The binder in this run is an antibody Fv that covers a face of a MoaD/ThiS family protein from an Aerophobetes bacterium. That face is built from strands and their adjoining loops, with a hydrophobic patch beside a polar, largely acidic one. Both the structures and the verdicts on whether an edit strengthens, weakens or maintains binding come from computation, not measurement.

Target sequence: MPEVLVKFYAGLKEKIGKSEVAVKANNPKEAIDALKYKLGDNFSRWVLGKDGLIKDHYVFLVNEQIVNKENLNTKKLKEGDILHIFPPIAGG

Starting design: VH: QVQLQQSGADLVRPGASVKLSCTASGFRLTSHGMHWVKQRPEQGLEWIGRINPRNGDTKYAPKFQDKATLTADTSSNTAYLQLSSLTSEDTAVYYCGRSFSFESWGQGTTLTVSS VL: DIVMTQSQKLMSTSVGDRVSITCKASQIVSYFVAWYQQKPGQSPKPLIYLASNRATGVPDRFTGSGSGTDFTLTINNVQSDDLADYFCLQTVYLPFTFGAGTKLELK

Folding the sequences together gives this model.
Amino acid sequence: MPEVLVKFYAGLKEKIGKSEVAVKANNPKEAIDALKYKLGDNFSRWVLGKDGLIKDHYVFLVNEQIVNKENLNTKKLKEGDILHIFPPIAGG
Amino acid sequence: QVQLQQSGADLVRPGASVKLSCTASGFRLTSHGMHWVKQRPEQGLEWIGRINPRNGDTKYAPKFQDKATLTADTSSNTAYLQLSSLTSEDTAVYYCGRSFSFESWGQGTTLTVSS
Amino acid sequence: DIVMTQSQKLMSTSVGDRVSITCKASQIVSYFVAWYQQKPGQSPKPLIYLASNRATGVPDRFTGSGSGTDFTLTINNVQSDDLADYFCLQTVYLPFTFGAGTKLELK
Repeated sequence: MPEVLVKFYAGLKEKIGKSEVAVKANNPKEAIDALKYKLGDNFSRWVLGKDGLIKDHYVFLVNEQIVNKENLNTKKLKEGDILHIFPPIAGG
Repeated sequence: QVQLQQSGADLVRPGASVKLSCTASGFRLTSHGMHWVKQRPEQGLEWIGRINPRNGDTKYAPKFQDKATLTADTSSNTAYLQLSSLTSEDTAVYYCGRSFSFESWGQGTTLTVSS
Repeated sequence: DIVMTQSQKLMSTSVGDRVSITCKASQIVSYFVAWYQQKPGQSPKPLIYLASNRATGVPDRFTGSGSGTDFTLTINNVQSDDLADYFCLQTVYLPFTFGAGTKLELK
């Protein structure tokens, strides 16, 4: 499985307490699962709902290019790719 | 402290090629996308492209696809912009920037293409 | 390509005023807009990223707002040091595209 660098942005970065983490994953969905395992509740409580699905309005980029939510399990990652995770923007 | 130090001003002839450099200090290139822009007074700022130095993945603006080549050397922590087949239209200031939001900018490199 | 339109090319103001500089995208860009300040002979300086987050060292009198297509940089209590060019940038769809800039000057 390729190793990818995951970067966290805005309030998510502050809540997790890290700006980046390396994980092995073939697609962004697997990267999210790997993050759940590696970071536990410190990641899951902010990104995943009670149903285990990604909360609404999170945005994902691979190498700074947007990946649609419906493509997270099919977008192929390569060794050294960077996955970017952006939380919803709350007003003010 | 994060800094991007660009290569010095360059004067080159039409038809030549040039390789501009952008050396990072205070961070490792392997953690960020590296971007390049061209600035001319009448045309403003134009995004040239981005490289992921970690694996060499690149994307270019269409107008620069046959003009620009982005590379990176992680051992020297340096990103490069190569411009080929130079014309007077390539006379500009070129900036490198860290990540999609240009969190940091280099000081700029002035390129003059003159016969 | 997404066009980022700054409808005011030049704005005249006075020290102490509140100024709003606008940027409109030709398509929805969500909150992936940044703002930069540039003075003659200098590189652009980051002000705002992701529509509303101030970059490190930026005074709180600079605020960014908007999402979708309409974005605003607001400068409260304008200082003489704020007289510069201001650009927006969209960073979600390739190619990334800049606004043409708004110059802020004293009356």

HC and LC mark the binder's heavy and light chains, each numbered sequentially, and residues without a chain label belong to the target. Each trial edits the parent, the best design so far.

## Trial 1: HC 31, 55 and LC 31, 32

Problem: HC S31, in CDR-H1, hydrogen-bonds to K7 and E20, and HC N55, in CDR-H2, to D81 and the E79 backbone. In CDR-L1, LC Y31 rests on I89 and LC F32 on V59 and F86. What follows from HC S31Y/N55G with LC Y31E/F32L?

Solution: The variant scores below the parent, and its pose shifts. HC Y31 lies against L5, HC G55 only grazes E79, LC E31 finds no lasting partner, and LC L32 moves to L61 and I66. The lost hydrogen bonds may outweigh the new packing, though no single edit can be blamed.

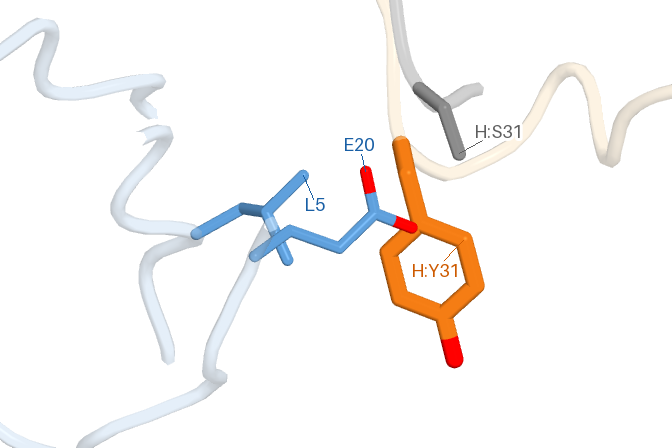
HC S31Y near L5 and E20, with the old side chain gray, the new one orange and target residues blue. Throughout, dashed lines are the polar contacts of just the one model drawn; only those that persist from model to model count as bonds in the text.

## Trial 2: HC 31 and LC 93

Problem: HC S31 bonds to E20, while LC Y93, in CDR-L3, leans on I66. How does HC S31E with LC Y93F fare?

Solution: Predicted affinity decreases sharply. LC F93 still meets I66, and HC E31 keeps the backbone bond to K7 but loses the bond to E20. Repulsion between the two glutamates is a plausible cause, although the missing tyrosine hydroxyl could also matter.

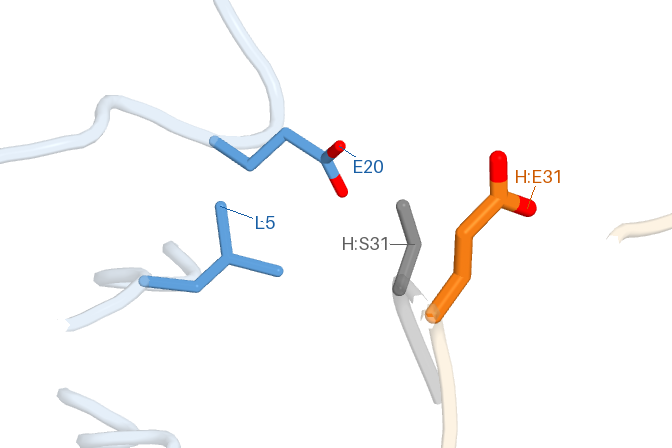
HC S31E with L5 and E20.

## Trial 3: HC 32, 50, 54, 55

Problem: HC H32 hydrogen-bonds to K7 and HC R50 to the N63 backbone. HC R54 forms a salt bridge with E3, and HC N55 bonds to E79 and D81. What does HC H32Y/R50T/R54Q/N55I do?

Solution: By the model, this variant is far less likely to bind. It has no reliable placement, so its contacts cannot be read. Removing both arginines probably makes it a poorer match for an acidic surface.

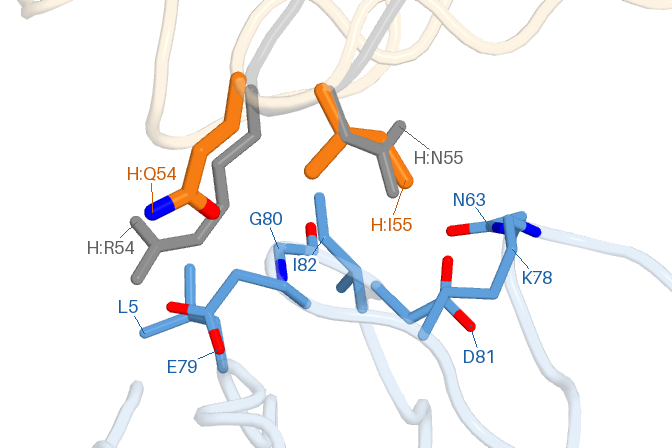
HC R54Q/N55I overlaid on the parent's pose, with L5, N63 and the stretch from K78 to I82.

## Trial 4: HC 54 and LC 32

Problem: HC R54 pairs with E3 and lies across L5 and G80, while LC F32 covers V59 and F86. What happens with HC R54V and LC F32P?

Solution: The design scores far below the parent. HC V54 reaches only G80, LC P32 has no stable contact, and in the shifted pose HC N52 loses its bond to N63. Giving up a charge pair and hydrophobic cover together likely loosens both sides of the interface.

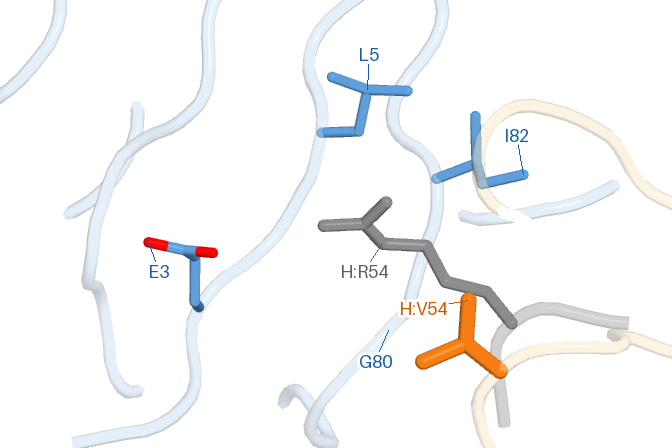
HC R54V with E3, L5, G80 and I82.

## Trial 5: HC 52

Problem: HC N52, in CDR-H2, hydrogen-bonds to N63 and the G80 backbone and sits against I82. How does the nearly same-shaped aspartate of HC N52D compare?

Solution: Predicted affinity decreases steeply, and no dependable pose emerges. Asparagine's amide can donate hydrogen bonds, whereas aspartate's carboxylate only accepts them. The edit probably removes a needed donor while placing negative charge near D81.

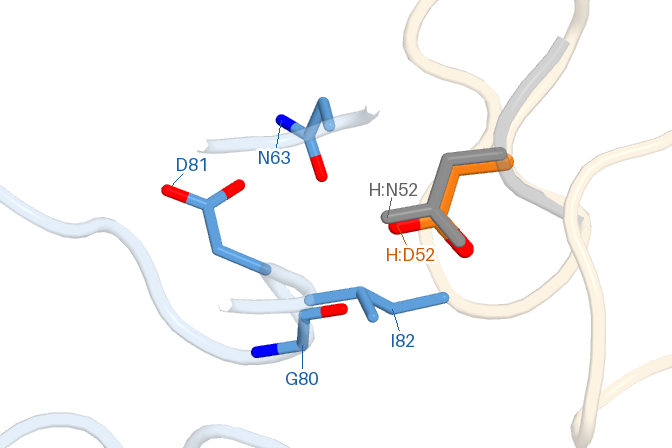
HC N52D overlaid on the parent's pose, with N63, G80, D81 and I82.

## Trial 6: HC 33, 54, 55, 100

Problem: HC G33 just brushes E64, and HC R54 and HC N55 hold E3 and the loop around G80. HC F100, in CDR-H3, nestles against Y9, E64 and F86. What comes of HC G33W/R54Y/N55T/F100S?

Solution: The model finds binding much less likely and cannot settle on a pose. Tryptophan may crowd the space by E64, and serine cannot supply a ring's packing, but these effects are not separable from the CDR-H2 edits.

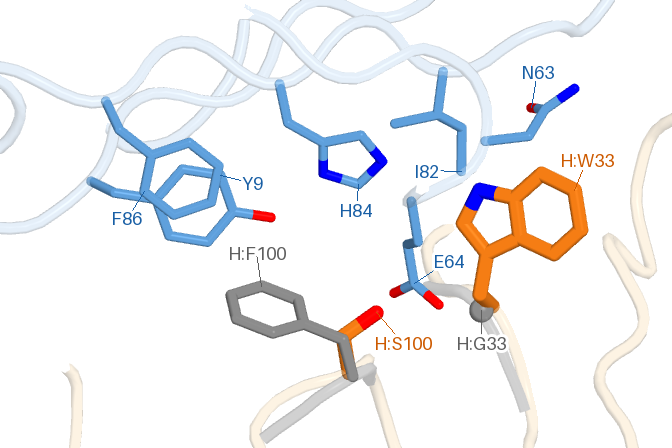
HC G33W/F100S overlaid on the parent's pose, with Y9, N63, E64, I82, H84 and F86.

## Trial 7: HC 57

Problem: HC D57, in CDR-H2, makes a salt bridge with K78. What is the effect of HC D57L?

Solution: This edit scores below the parent. Leucine only skims N63, K78 and D81, so it seems to surrender a charge pair without finding useful packing among these polar neighbours.

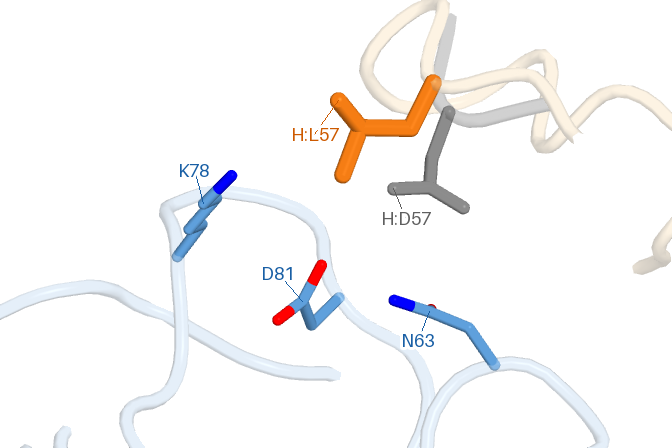
HC D57L with N63, K78 and D81.

## Trial 8: LC 92

Problem: LC V92, in CDR-L3, touches I66. What does the extra carbon of LC V92L change?

Solution: Predicted affinity increases, and this design becomes the parent. The partner is still I66, so leucine's longer reach presumably gives a snugger hydrophobic fit.

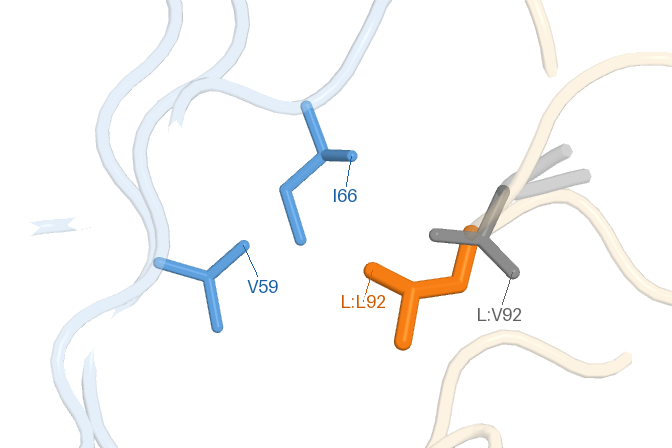
LC V92L with V59 and I66.

## Trial 9: HC 52, 54, 100 and LC 50

Problem: HC N52 bonds to N63 and G80, and in this parent HC R54 simply rests on G80. HC F100 and LC L50, the latter in CDR-L2, both press on F86. Where does HC N52D/R54G/F100M with LC L50G land?

Solution: It scores far below the parent, with no trustworthy pose. HC N52D was damaging alone and may be enough to explain this, which leaves the cost of the other edits unknown.

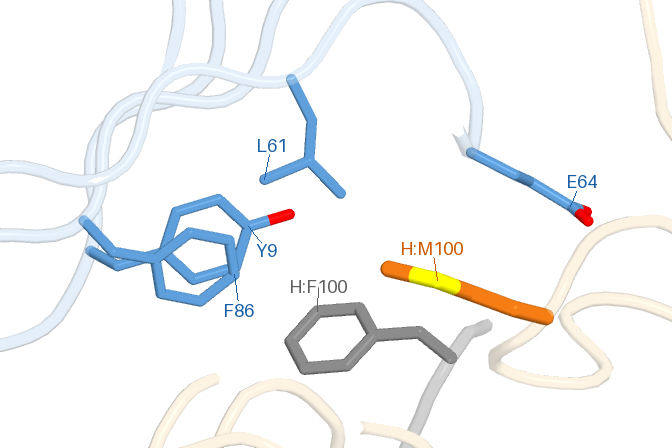
HC F100M with Y9, L61, E64 and F86.

## Trial 10: HC 54, 57 and LC 92, 93

Problem: HC R54 lies on G80, and HC D57 bonds to N63 and pairs with K78, though close to the like-charged D81. LC L92 and LC Y93 share I66. How does HC R54Y/D57N with LC L92F/Y93A perform?

Solution: Binding becomes far less likely by the model, which leaves the placement uncertain. Any relief of repulsion from D81 may be outweighed by losing the K78 salt bridge and reshaping the cover on I66.

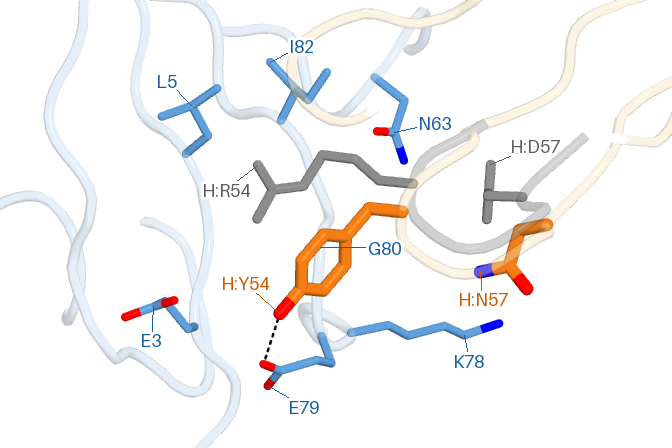
HC R54Y/D57N with E3, L5, N63, K78, E79, G80 and I82.

## Trial 11: HC 50, 52

Problem: HC R50 bonds to the N63 backbone, and HC N52 to N63 and the G80 backbone. What results from HC R50I/N52Q?

Solution: Predicted affinity decreases. HC I50 lies against E64 and HC Q52 against N63, but neither hydrogen-bonds to the target. Glutamine keeps the amide, so its extra length may put that group out of register.

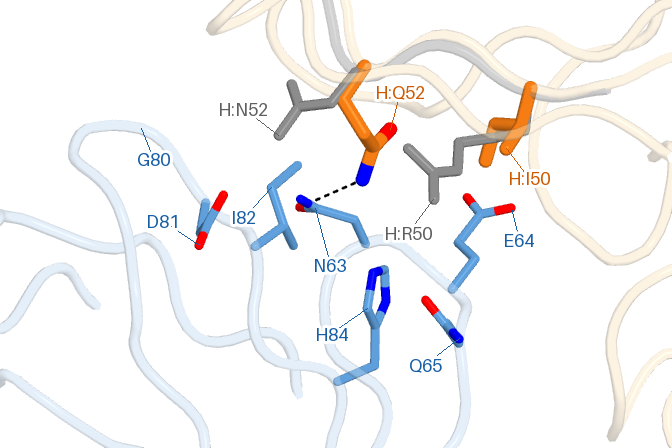
HC R50I/N52Q with N63, E64, Q65, G80, D81, I82 and H84.

## Trial 12: LC 92

Problem: LC L92 sits on I66. How does the aromatic ring of LC L92Y compare?

Solution: The variant scores below the parent. Tyrosine still meets I66, and LC F32 gains L61, but LC Y93 loses I66 and LC Y31 loses F86 and A90. The ring appears to displace its neighbours, suggesting that leucine is near the useful size.

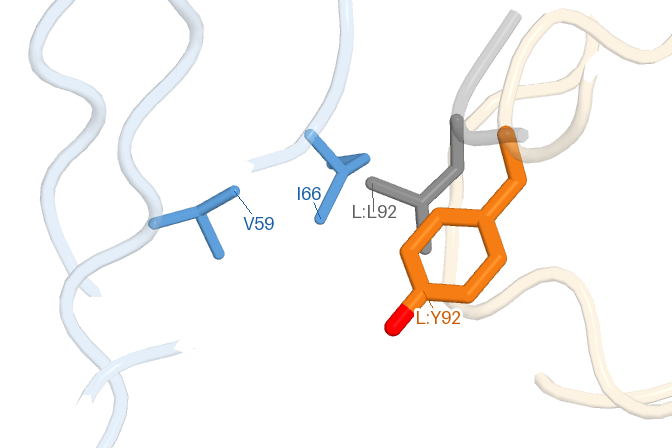
LC L92Y with V59 and I66.

## Trial 13: HC 33, 50, 99 and LC 96

Problem: HC G33, HC S99 and LC F96 each lightly touch E64, while HC R50 bonds to the N63 backbone. What does HC G33N/R50F/S99A with LC F96L bring?

Solution: The design is less likely to bind, by the model. HC N33 gains a hydrogen bond to E64, HC A99 still grazes it, and LC L96 falls away. HC F50 packs against N63 and E64 without bonding, and HC F100 loses its backbone bond to E64. Replacing a positive charge with a ring beside this glutamate may cost more than the asparagine returns.

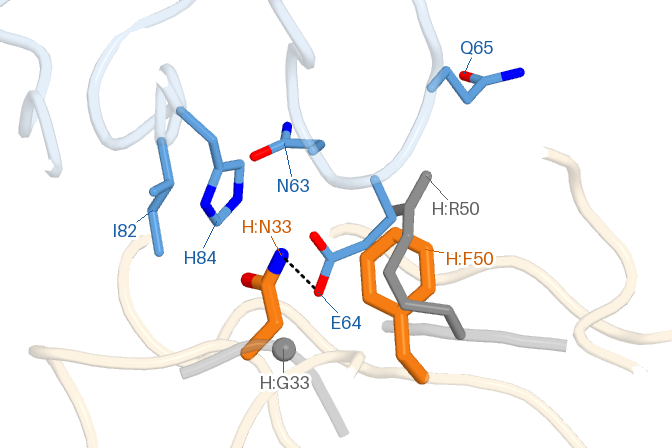
HC G33N/R50F with N63, E64, Q65, I82 and H84.

## Trial 14: HC 31 and LC 30

Problem: In this parent HC S31 makes only its backbone bond to K7, and LC S30, in CDR-L1, has no regular partner. What about HC S31H with LC S30L?

Solution: The pair scores above the parent, and both edits are carried forward. HC H31 keeps the K7 bond, packs against L5 and hydrogen-bonds to E20, while LC L30 brushes V59. Histidine may suit the site by combining packing with a bond to E20, which neither tyrosine nor glutamate managed, though the leucine could share the credit.

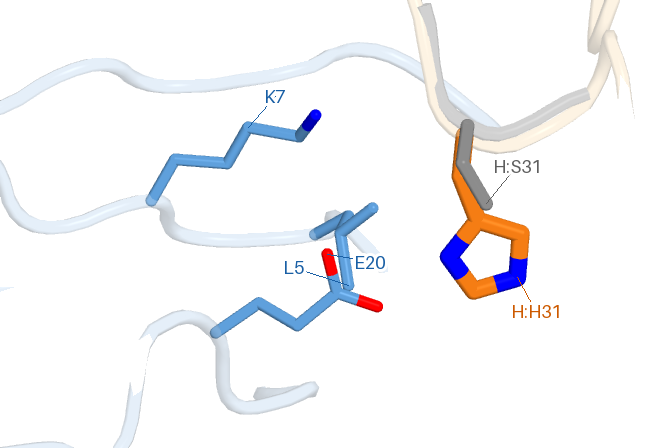
HC S31H with L5, K7 and E20.

## Trial 15: HC 50, 100 and LC 50, 92

Problem: HC R50 bonds to N63, and HC F100 packs against Y9, E64 and F86 with a backbone bond to E64. LC L50 touches F86, and LC L92 touches I66. What is the verdict on HC R50G/F100P with LC L50F/L92D?

Solution: Predicted affinity decreases greatly. HC G50 loses contact, and HC P100 keeps Y9 and F86 but has no backbone NH to offer E64. LC F50 reaches F86 and I89, while LC D92 sets a charge against I66, which LC Y93 leaves. Those losses and the mismatched charge probably outweigh the added packing.

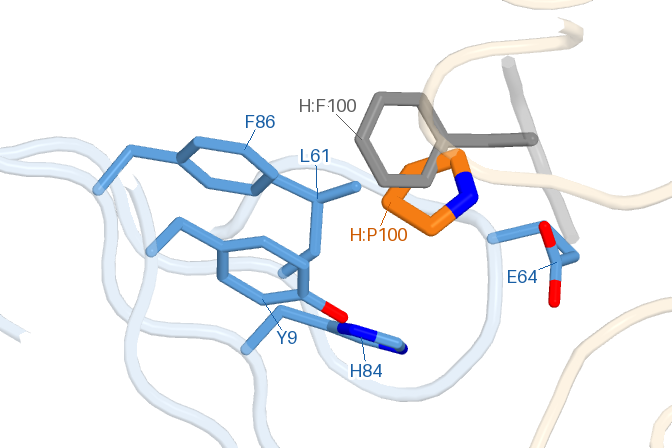
HC F100P with Y9, L61, E64, H84 and F86.

## Trial 16: HC 29, 33, 103 and LC 32

Problem: HC L29 and HC E103 make no sustained target contact, HC G33 skims E64 and I82, and LC F32 covers V59 and F86. How does HC L29F/G33K/E103D with LC F32I fare?

Solution: The model rates this design more likely to bind, and all four edits are kept. HC K33 forms a salt bridge with E64, hydrogen-bonds to N63 and packs against I82. HC R50 switches from N63 to a salt bridge with E64, HC H35 releases E64, and HC R54 pairs with E3 again. LC I32 retains F86, while HC F29 and HC D103 stay out of contact. Positive charge around E64 is the likeliest explanation, but no variant isolates the lysine.

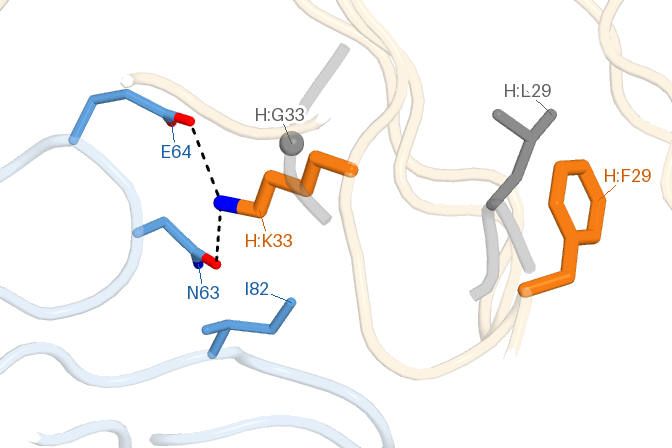
HC L29F/G33K with N63, E64 and I82.

## What the predictions favor

The best design comes from trial 16 and carries HC L29F/S31H/G33K/E103D with LC S30L/F32I/V92L. It scores far above the start, and its interface is predicted with confidence.

Final design: VH: QVQLQQSGADLVRPGASVKLSCTASGFRFTHHKMHWVKQRPEQGLEWIGRINPRNGDTKYAPKFQDKATLTADTSSNTAYLQLSSLTSEDTAVYYCGRSFSFDSWGQGTTLTVSS VL: DIVMTQSQKLMSTSVGDRVSITCKASQIVLYIVAWYQQKPGQSPKPLIYLASNRATGVPDRFTGSGSGTDFTLTINNVQSDDLADYFCLQTLYLPFTFGAGTKLELK

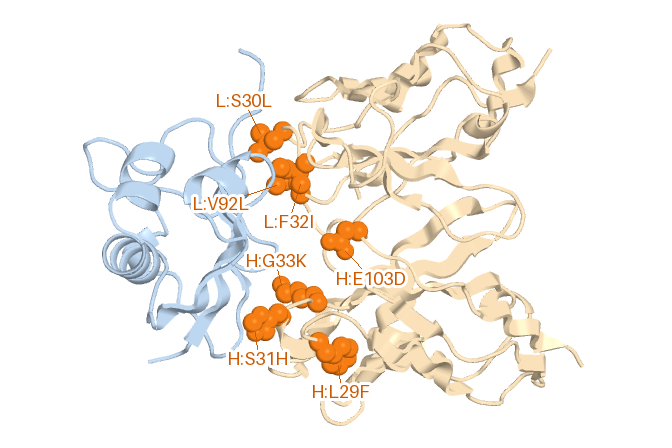
The final complex, with the target pale blue, the binder pale orange and side chains that differ from the start as orange spheres.

On the polar side, the predictions favor complementary charges: HC K33 and HC R50 at E64, HC R54 at E3 and E79, and HC D57 at K78. Short, neutral amides at HC 52 and HC 55 bond to the backbone of G80 and E79, and histidines at HC 31 and HC 32 engage E20 and K7. On the hydrophobic side, they favor an aromatic HC 100 against Y9, H84 and F86, with LC Y31, LC I32 and LC L50 also around F86. I66 is best met by leucine at LC 92, beside LC Y93.

Single edits argue against aspartate at HC 52, leucine at HC 57 and tyrosine at LC 92. With less certainty, the combined edits warn against an acid facing E20, a charge on I66, and removing the CDR-H2 arginines or the HC 100 ring.